Antibody Fv mutants against a BrnT family toxin

The target is a BrnT family toxin from *Sphaerochaeta*, whose sequence may be one domain of the protein: MYTWDPEKSKKNKKKHGFSFEDIADVFDDPNLLDWADWEHSTLEETRYQCIGRHGIYLVIMIAYTDRNGVIRIISAREASPREKKAYYEYEEKRR
The starting design is an antibody Fv, with H: marking its heavy chain, L: its light chain, and residues numbered sequentially along each: VH: EVQLVESGAEVVKPGASVKMSCKASGYTLTFQPMHWIKQTPGQGLEWIGAIDMVFDDISYTQKFKVKATLTSDKSSSTAYMQLSSLTSEDSAVYFCAREDFEDPYLGIYWGQGTSVTVSS VL: DIVMTQSPASLTVSLGQRATISCRASKSLIYKGNNYLHWYQQRPGQPPKLLIYLASNLESGVPARFNGSGSGTDFTLNIHPVEEEDAATYYCQHMDDDSGTFGSGTKLEIK
The structures and binding effects described here are all computed predictions; none has been measured.

1. What happens when the phenylalanine at H:F101, in the CDR-H3 loop, is replaced by isoleucine, H:F101→I? The mutant is predicted to diminish binding severely, so the starting design remains the best design so far. In that design, H:F101 packs against the target's strand residues Q49, M61, I62, A63, S75 and R77, and its backbone hydrogen-bonds to R77. For the mutant, the model finds no placement it can trust, so no new contacts can be read. Isoleucine is greasy too, but it is smaller and lacks the flat aromatic ring, which probably leaves this broad patch poorly filled.

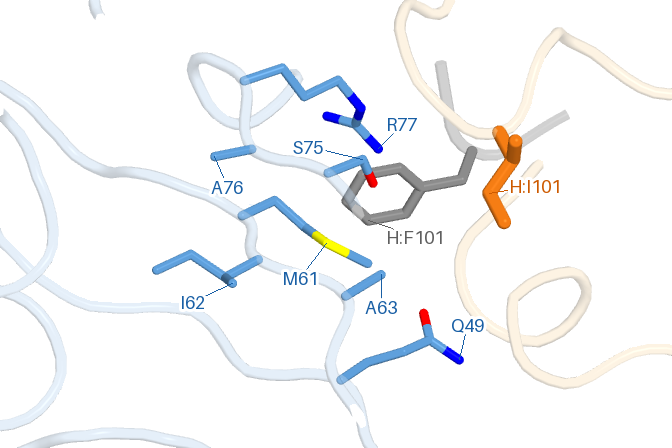
Close-up of H:F101→I with the target's Q49, M61, I62, A63, S75, A76 and R77; the old side chain is gray, the new one orange and the target's residues blue. The close-ups each come from a single predicted structure, whose polar contacts are dashed; a bond that most other predictions lack is treated as absent in the text.

2. Does a flexible methionine serve at the same place, when two tyrosines arrive with it, as in H:T28→Y/H:E99→Y/H:F101→M? Predicted binding is greatly reduced, and the best design so far stays as it was. H:T28, in CDR-H1, has no lasting contact with the target to lose, and H:E99, in CDR-H3, only brushes the target's R82. H:F101 has far more at stake, with its packing across the target's strands. The mutant's complex is again not modelled with confidence. Methionine is greasy but not aromatic, which may matter here, though the three substitutions cannot be told apart.

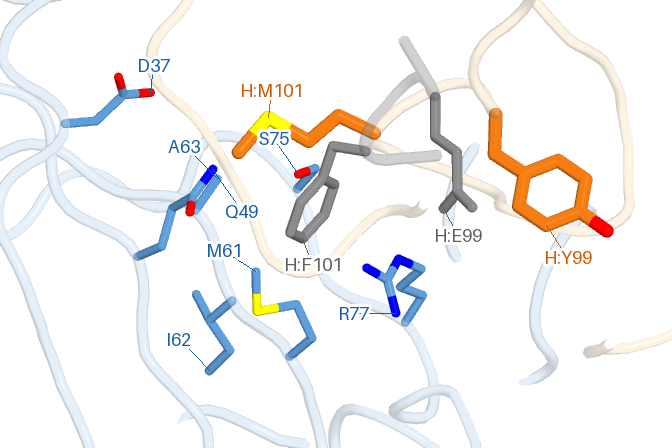
Close-up of H:F101→M and H:E99→Y with the target's D37, Q49, M61, I62, A63, S75 and R77.

3. If an aromatic ring matters in CDR-H3, would a larger one do, as in H:F101→W? This mutant, too, is predicted to diminish binding by a wide margin, and it is not carried forward. Phenylalanine's contacts with the target's Q49, M61, I62, A63, S75 and R77 are the ones at risk, and no reliable arrangement emerges to show what tryptophan does instead. Tryptophan keeps the aromatic character but is bulkier, so a likely reading is that size counts at this position as well.

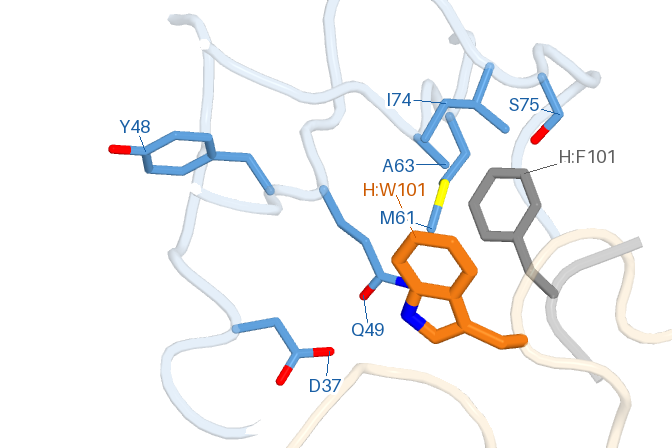
Close-up of H:F101→W with the target's D37, Y48, Q49, M61, A63, I74 and S75.

4. What if the ring at H:101 is small but polar, with changes in two other loops, as in H:P33→A/H:D52→N/H:F101→H? Predicted binding is reduced drastically, and the best design so far is kept. H:P33, in CDR-H1, makes only a glancing contact with the target's R82, and H:D52, in CDR-H2, has no steady partner. H:F101 is the residue with extensive packing, and the mutant yields no dependable pose. Histidine is aromatic but much more polar than phenylalanine, a doubtful match for the target's M61, I62 and A63. The other two substitutions may contribute to the loss.

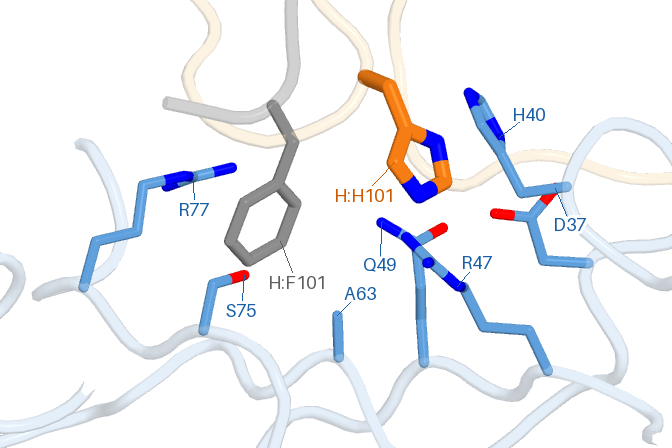
Close-up of H:F101→H with the target's D37, H40, R47, Q49, A63, S75 and R77.

5. How does the interface respond when H:F101 is left alone and its neighbor changes, along with two CDR-H1 residues, in H:Y27→L/H:T28→N/H:E102→H? The mutant is predicted to diminish binding strongly, so nothing changes in the best design so far. H:Y27 and H:T28 have no steady contact with the target, whereas H:E102, in CDR-H3, hydrogen-bonds to the target's H16 and S75. The model gives no trustworthy view of the replacement contacts. Histidine removes glutamate's negative charge beside the target's K15 and H16, a plausible cost, although the substitutions are not tested separately.

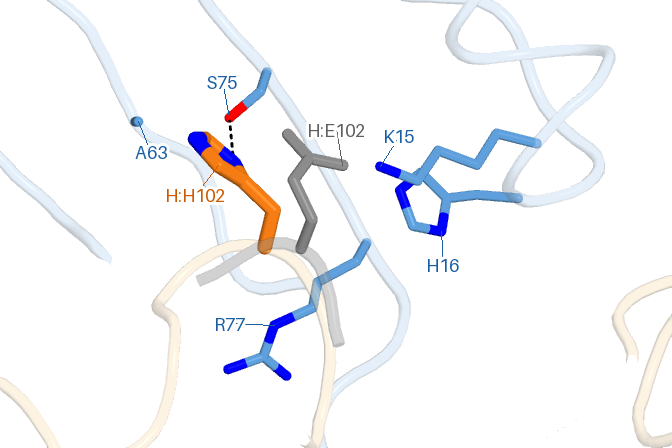
Close-up of H:E102→H with the target's K15, H16, A63, S75 and R77.

6. Can glutamine stand in for that glutamate while a charge enters CDR-H2, as in H:Y27→N/H:F55→E/H:E102→Q? Predicted binding is again far weaker, and the mutant is set aside. Before the change, H:F55 packs on the target's L33, W35, I51 and A86, while H:E102 hydrogen-bonds to H16 and S75; H:Y27 has no lasting contact. None of the new side chains can be placed with confidence. Putting a charged glutamate where phenylalanine meets mostly greasy residues is a likely problem, but the loss of charge at H:102 could also weigh in.

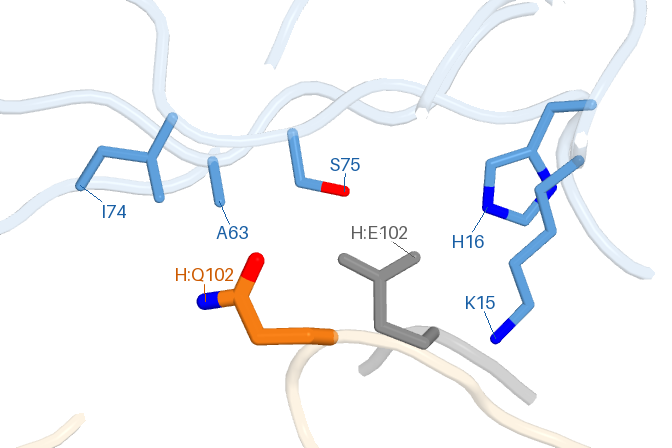
Close-up of H:E102→Q, the variant laid onto the earlier design's pose, with the target's K15, H16, A63, I74 and S75.

7. What follows from changing two CDR-H1 residues and one light-chain residue together, in H:G26→H/H:Q32→D/L:D97→M? This combination is predicted to diminish binding heavily, and the best design so far stands. H:G26 has no steady contact, H:Q32 lightly touches the target's Q49, R77 and E83, and L:D97, in CDR-L3, packs on P81. The new complex has no reliable pose. One possible factor is charge: H:Q32→D puts a negative charge near the target's E83, while L:D97→M removes one near R82. How much each substitution costs cannot be separated.

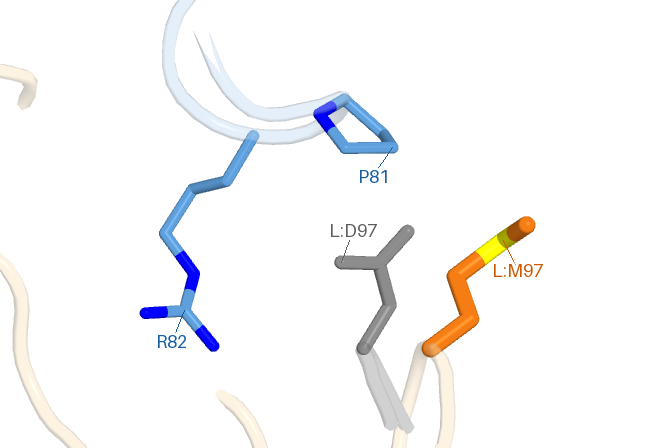
Close-up of L:D97→M, the variant laid onto the earlier design's pose, with the target's P81 and R82.

8. What if the far end of CDR-H3 becomes charged while the light chain gains a ring, as in H:P104→E/H:Y105→K/L:D97→Y? Predicted binding drops steeply, and the mutant is not adopted. In the best design so far, H:P104 packs on the target's R77 and S80, H:Y105 on S80 and P81, and L:D97 on P81. No confident set of contacts replaces these. Lysine gives up tyrosine's aromatic surface and adds positive charge to a region already rich in the target's basic residues, which may hurt, but the three effects remain tangled.

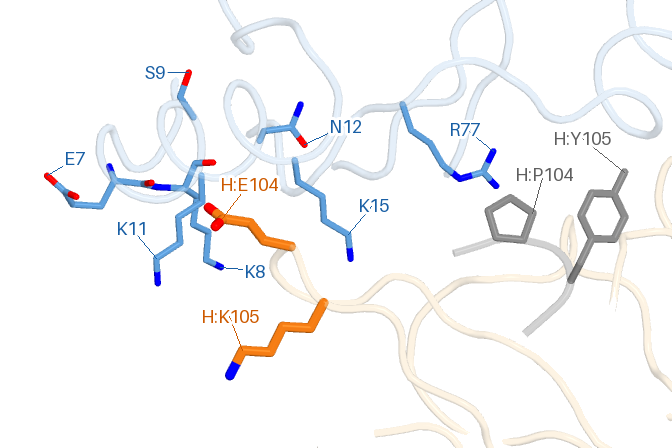
Close-up of H:P104→E and H:Y105→K, the variant laid onto the earlier design's pose, with the target's E7, K8, S9, K11, N12, K15 and R77.

9. Can three neighbors in CDR-H3 change at once, in H:F101→H/H:E102→D/H:D103→Y? The mutant is predicted to diminish binding profoundly, so the starting design is still the best design so far. H:F101 fills the patch on the target's strands, H:E102 hydrogen-bonds to H16 and S75, and H:D103 forms a salt bridge with K15. The model cannot settle on a pose for the new trio. Tyrosine at H:103 has no negative charge to offer K15, and histidine is a polar substitute for phenylalanine; either could contribute. The shorter acid at H:102 cannot be judged from this mixture.

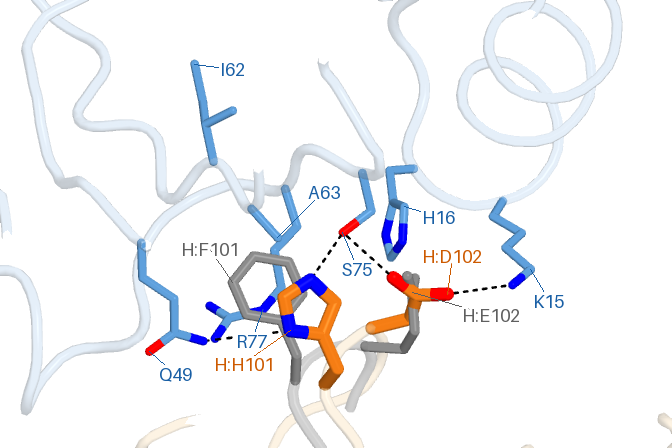
Close-up of H:F101→H and H:E102→D with the target's K15, H16, Q49, I62, A63, S75 and R77.

10. How does the design fare with a smaller greasy residue in CDR-H2 and two changes in CDR-H3, as in H:F55→L/H:E102→D/H:G107→L? Predicted binding is improved, and this mutant becomes the best design so far. H:L55 packs on the target's W35, E83 and A86, giving up phenylalanine's contacts with L33 and I51. H:D102 keeps the hydrogen bond to S75 but not the one to H16, and H:107 has no steady contact before or after. Elsewhere, L:D97 gains a salt bridge with R82, while H:F101 loses its packing on R77. The new opposite-charge pairing may help, but no single substitution can be credited.

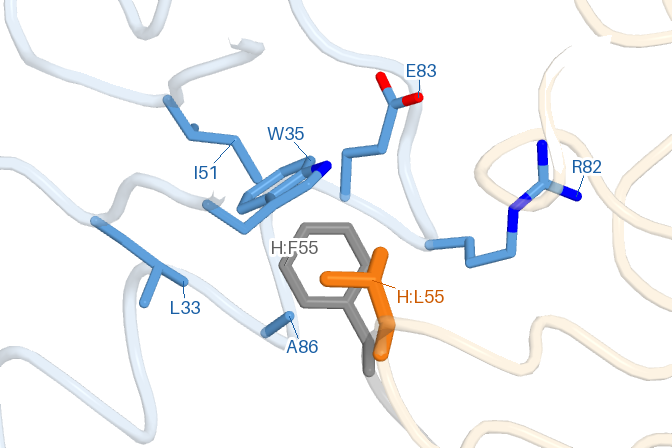
Close-up of H:F55→L with the target's L33, W35, I51, R82, E83 and A86.

11. What do three changes at residues with little or no direct contact do, in H:L29→T/H:M53→P/L:G100→S? The mutant is predicted to boost binding, and all three substitutions are carried forward. H:L29, in CDR-H1, lightly touches the target's D37, H40 and Q49; threonine touches only H40. H:M53, in CDR-H2, and L:G100, in CDR-L3, have no lasting contact in either form. The visible gains lie nearby: H:Y27 packs on R47, H:T30 hydrogen-bonds to D37, and H:Q32 to Q49. Against that, H:E99 loses a salt bridge with R82 and H:Y105 its packing on P81. Perhaps the added polar contacts outweigh these losses, but which substitution brings them is unknown.

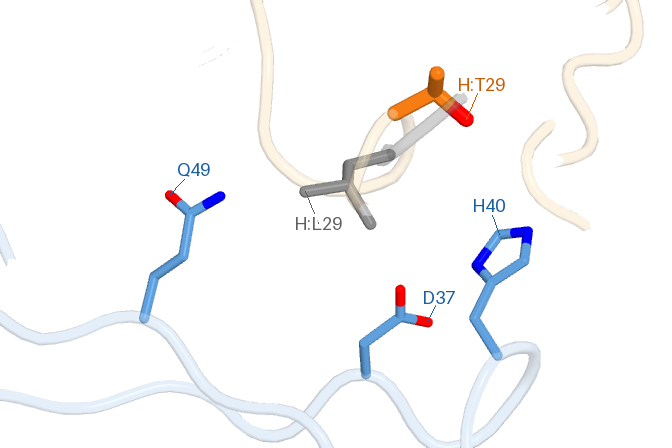
Close-up of H:L29→T with the target's D37, H40 and Q49.

12. What does the proline in CDR-H3 contribute, if it alone becomes glycine in H:P104→G? Predicted binding is reduced, and proline stays in the best design so far. H:P104 packs on the target's R77; glycine makes no steady contact there. Having no side chain, glycine offers less surface and also loosens the loop, so either effect, or both, could explain the decline.

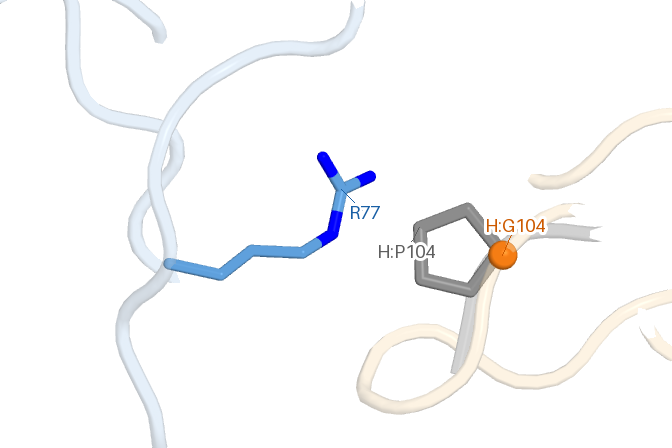
Close-up of H:P104→G with the target's R77.

13. Does the hydroxyl of the next residue matter, when tyrosine becomes phenylalanine in H:Y105→F? Predicted binding is essentially unchanged, and the best design so far keeps its tyrosine. H:Y105 grazes the target's S80 and P81, while phenylalanine packs more firmly on S80. That modest shift brings no clear predicted benefit. Because the two side chains differ only by the hydroxyl, it probably matters little here.

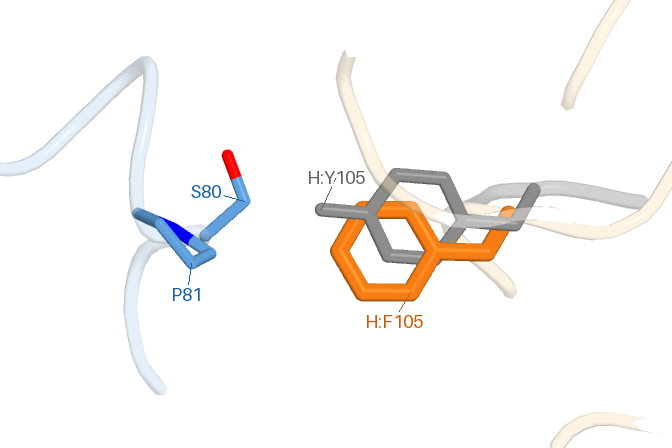
Close-up of H:Y105→F with the target's S80 and P81.

14. And if the ring at that position grows instead, in H:Y105→W? The mutant is predicted to boost binding, and it takes over as the best design so far. Tryptophan packs on the target's P81, which tyrosine only skims, and L:Y31, in CDR-L1, now packs on P81 too. In exchange, H:D57 loses its packing on R82, and the backbone of L:D97 loses a hydrogen bond to R82. Since this is a lone substitution, the predicted gain belongs to it, and tryptophan's larger aromatic surface against proline is a reasonable explanation.

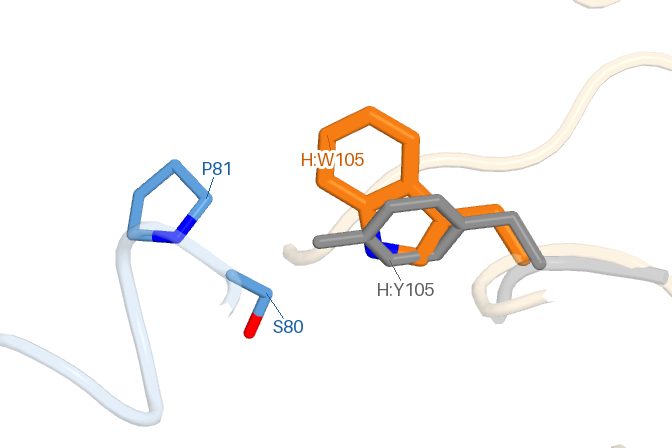
Close-up of H:Y105→W with the target's S80 and P81.

15. Can the central packing residues be enlarged together, in H:F31→Y/H:V54→I/H:F101→W? Predicted binding is greatly reduced, so the mutant is rejected. Yet this time the model is able to place the side chains. H:Y31, in CDR-H1, still packs on the target's W35, A36 and D37, and its side chain hydrogen-bonds to the backbone of A36, but its packing on Q49 is gone. H:I54, in CDR-H2, stays on W35, and H:W101 keeps its broad packing and adds a hydrogen bond to Q49. H:T30 loses hydrogen bonds to D37 and H40, and H:Q32 loses one to Q49. Those losses may contribute, but the contacts do not fully explain so large a drop.

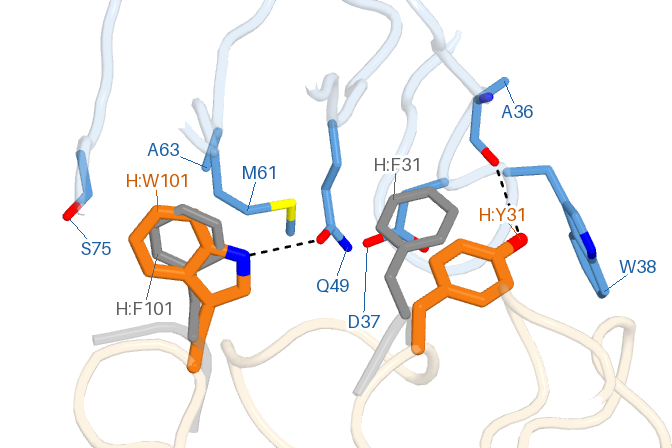
Close-up of H:F101→W and H:F31→Y with the target's A36, D37, W38, Q49, M61, A63 and S75.

Which design is best overall? It is the H:Y105→W mutant, which also carries H:L29→T, H:M53→P, H:F55→L, H:E102→D, H:G107→L and L:G100→S. Its binding is predicted to be far stronger than the starting design's. Its sequence is: VH: EVQLVESGAEVVKPGASVKMSCKASGYTTTFQPMHWIKQTPGQGLEWIGAIDPVLDDISYTQKFKVKATLTSDKSSSTAYMQLSSLTSEDSAVYFCAREDFDDPWLLIYWGQGTSVTVSS VL: DIVMTQSPASLTVSLGQRATISCRASKSLIYKGNNYLHWYQQRPGQPPKLLIYLASNLESGVPARFNGSGSGTDFTLNIHPVEEEDAATYYCQHMDDDSSTFGSGTKLEIK

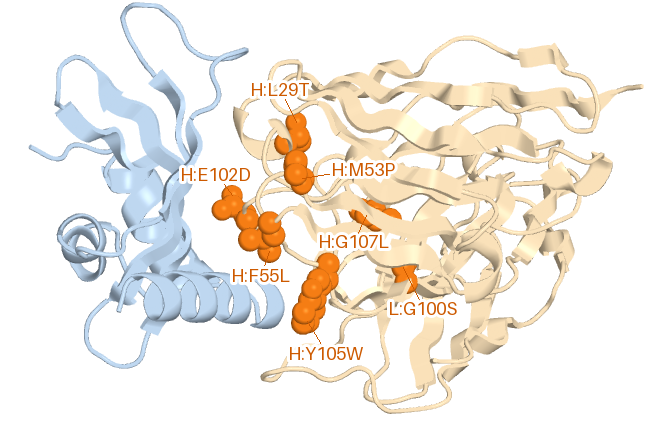
The whole final complex, with the target pale blue, the binder pale orange and the side chains that differ from the start shown as orange spheres.

What, then, does this target want from a binder? Above all, the predictions favor phenylalanine at H:101, against the target's strand patch of Q49, M61, I62, A63, S75 and R77. Isoleucine and tryptophan each fail there alone, and methionine and histidine fail in combinations. Beside it, they favor an acid at H:102, where aspartate appears in the best design, and H:D103 facing K15, though neither position is tested alone. At H:104, proline is preferred to glycine. At H:105, a large aromatic suits P81: tryptophan leads, while tyrosine and phenylalanine are about equal.

Around W35, greasy side chains at H:F31, H:V54 and H:L55 appear suitable, and a charge at H:55 looks risky, though it is tried only in company. Polar residues at H:T30 and H:Q32 can reach D37, H40 and Q49. Acids at H:D52, H:D57 and L:D97 pair with R82, and L:K32 pairs with E78, although K84 lies close by with the same charge. Overall, the predictions favor leaving H:F101 undisturbed and, more tentatively, since it is tried only in combination, avoiding added positive charge near the target's lysines and arginines.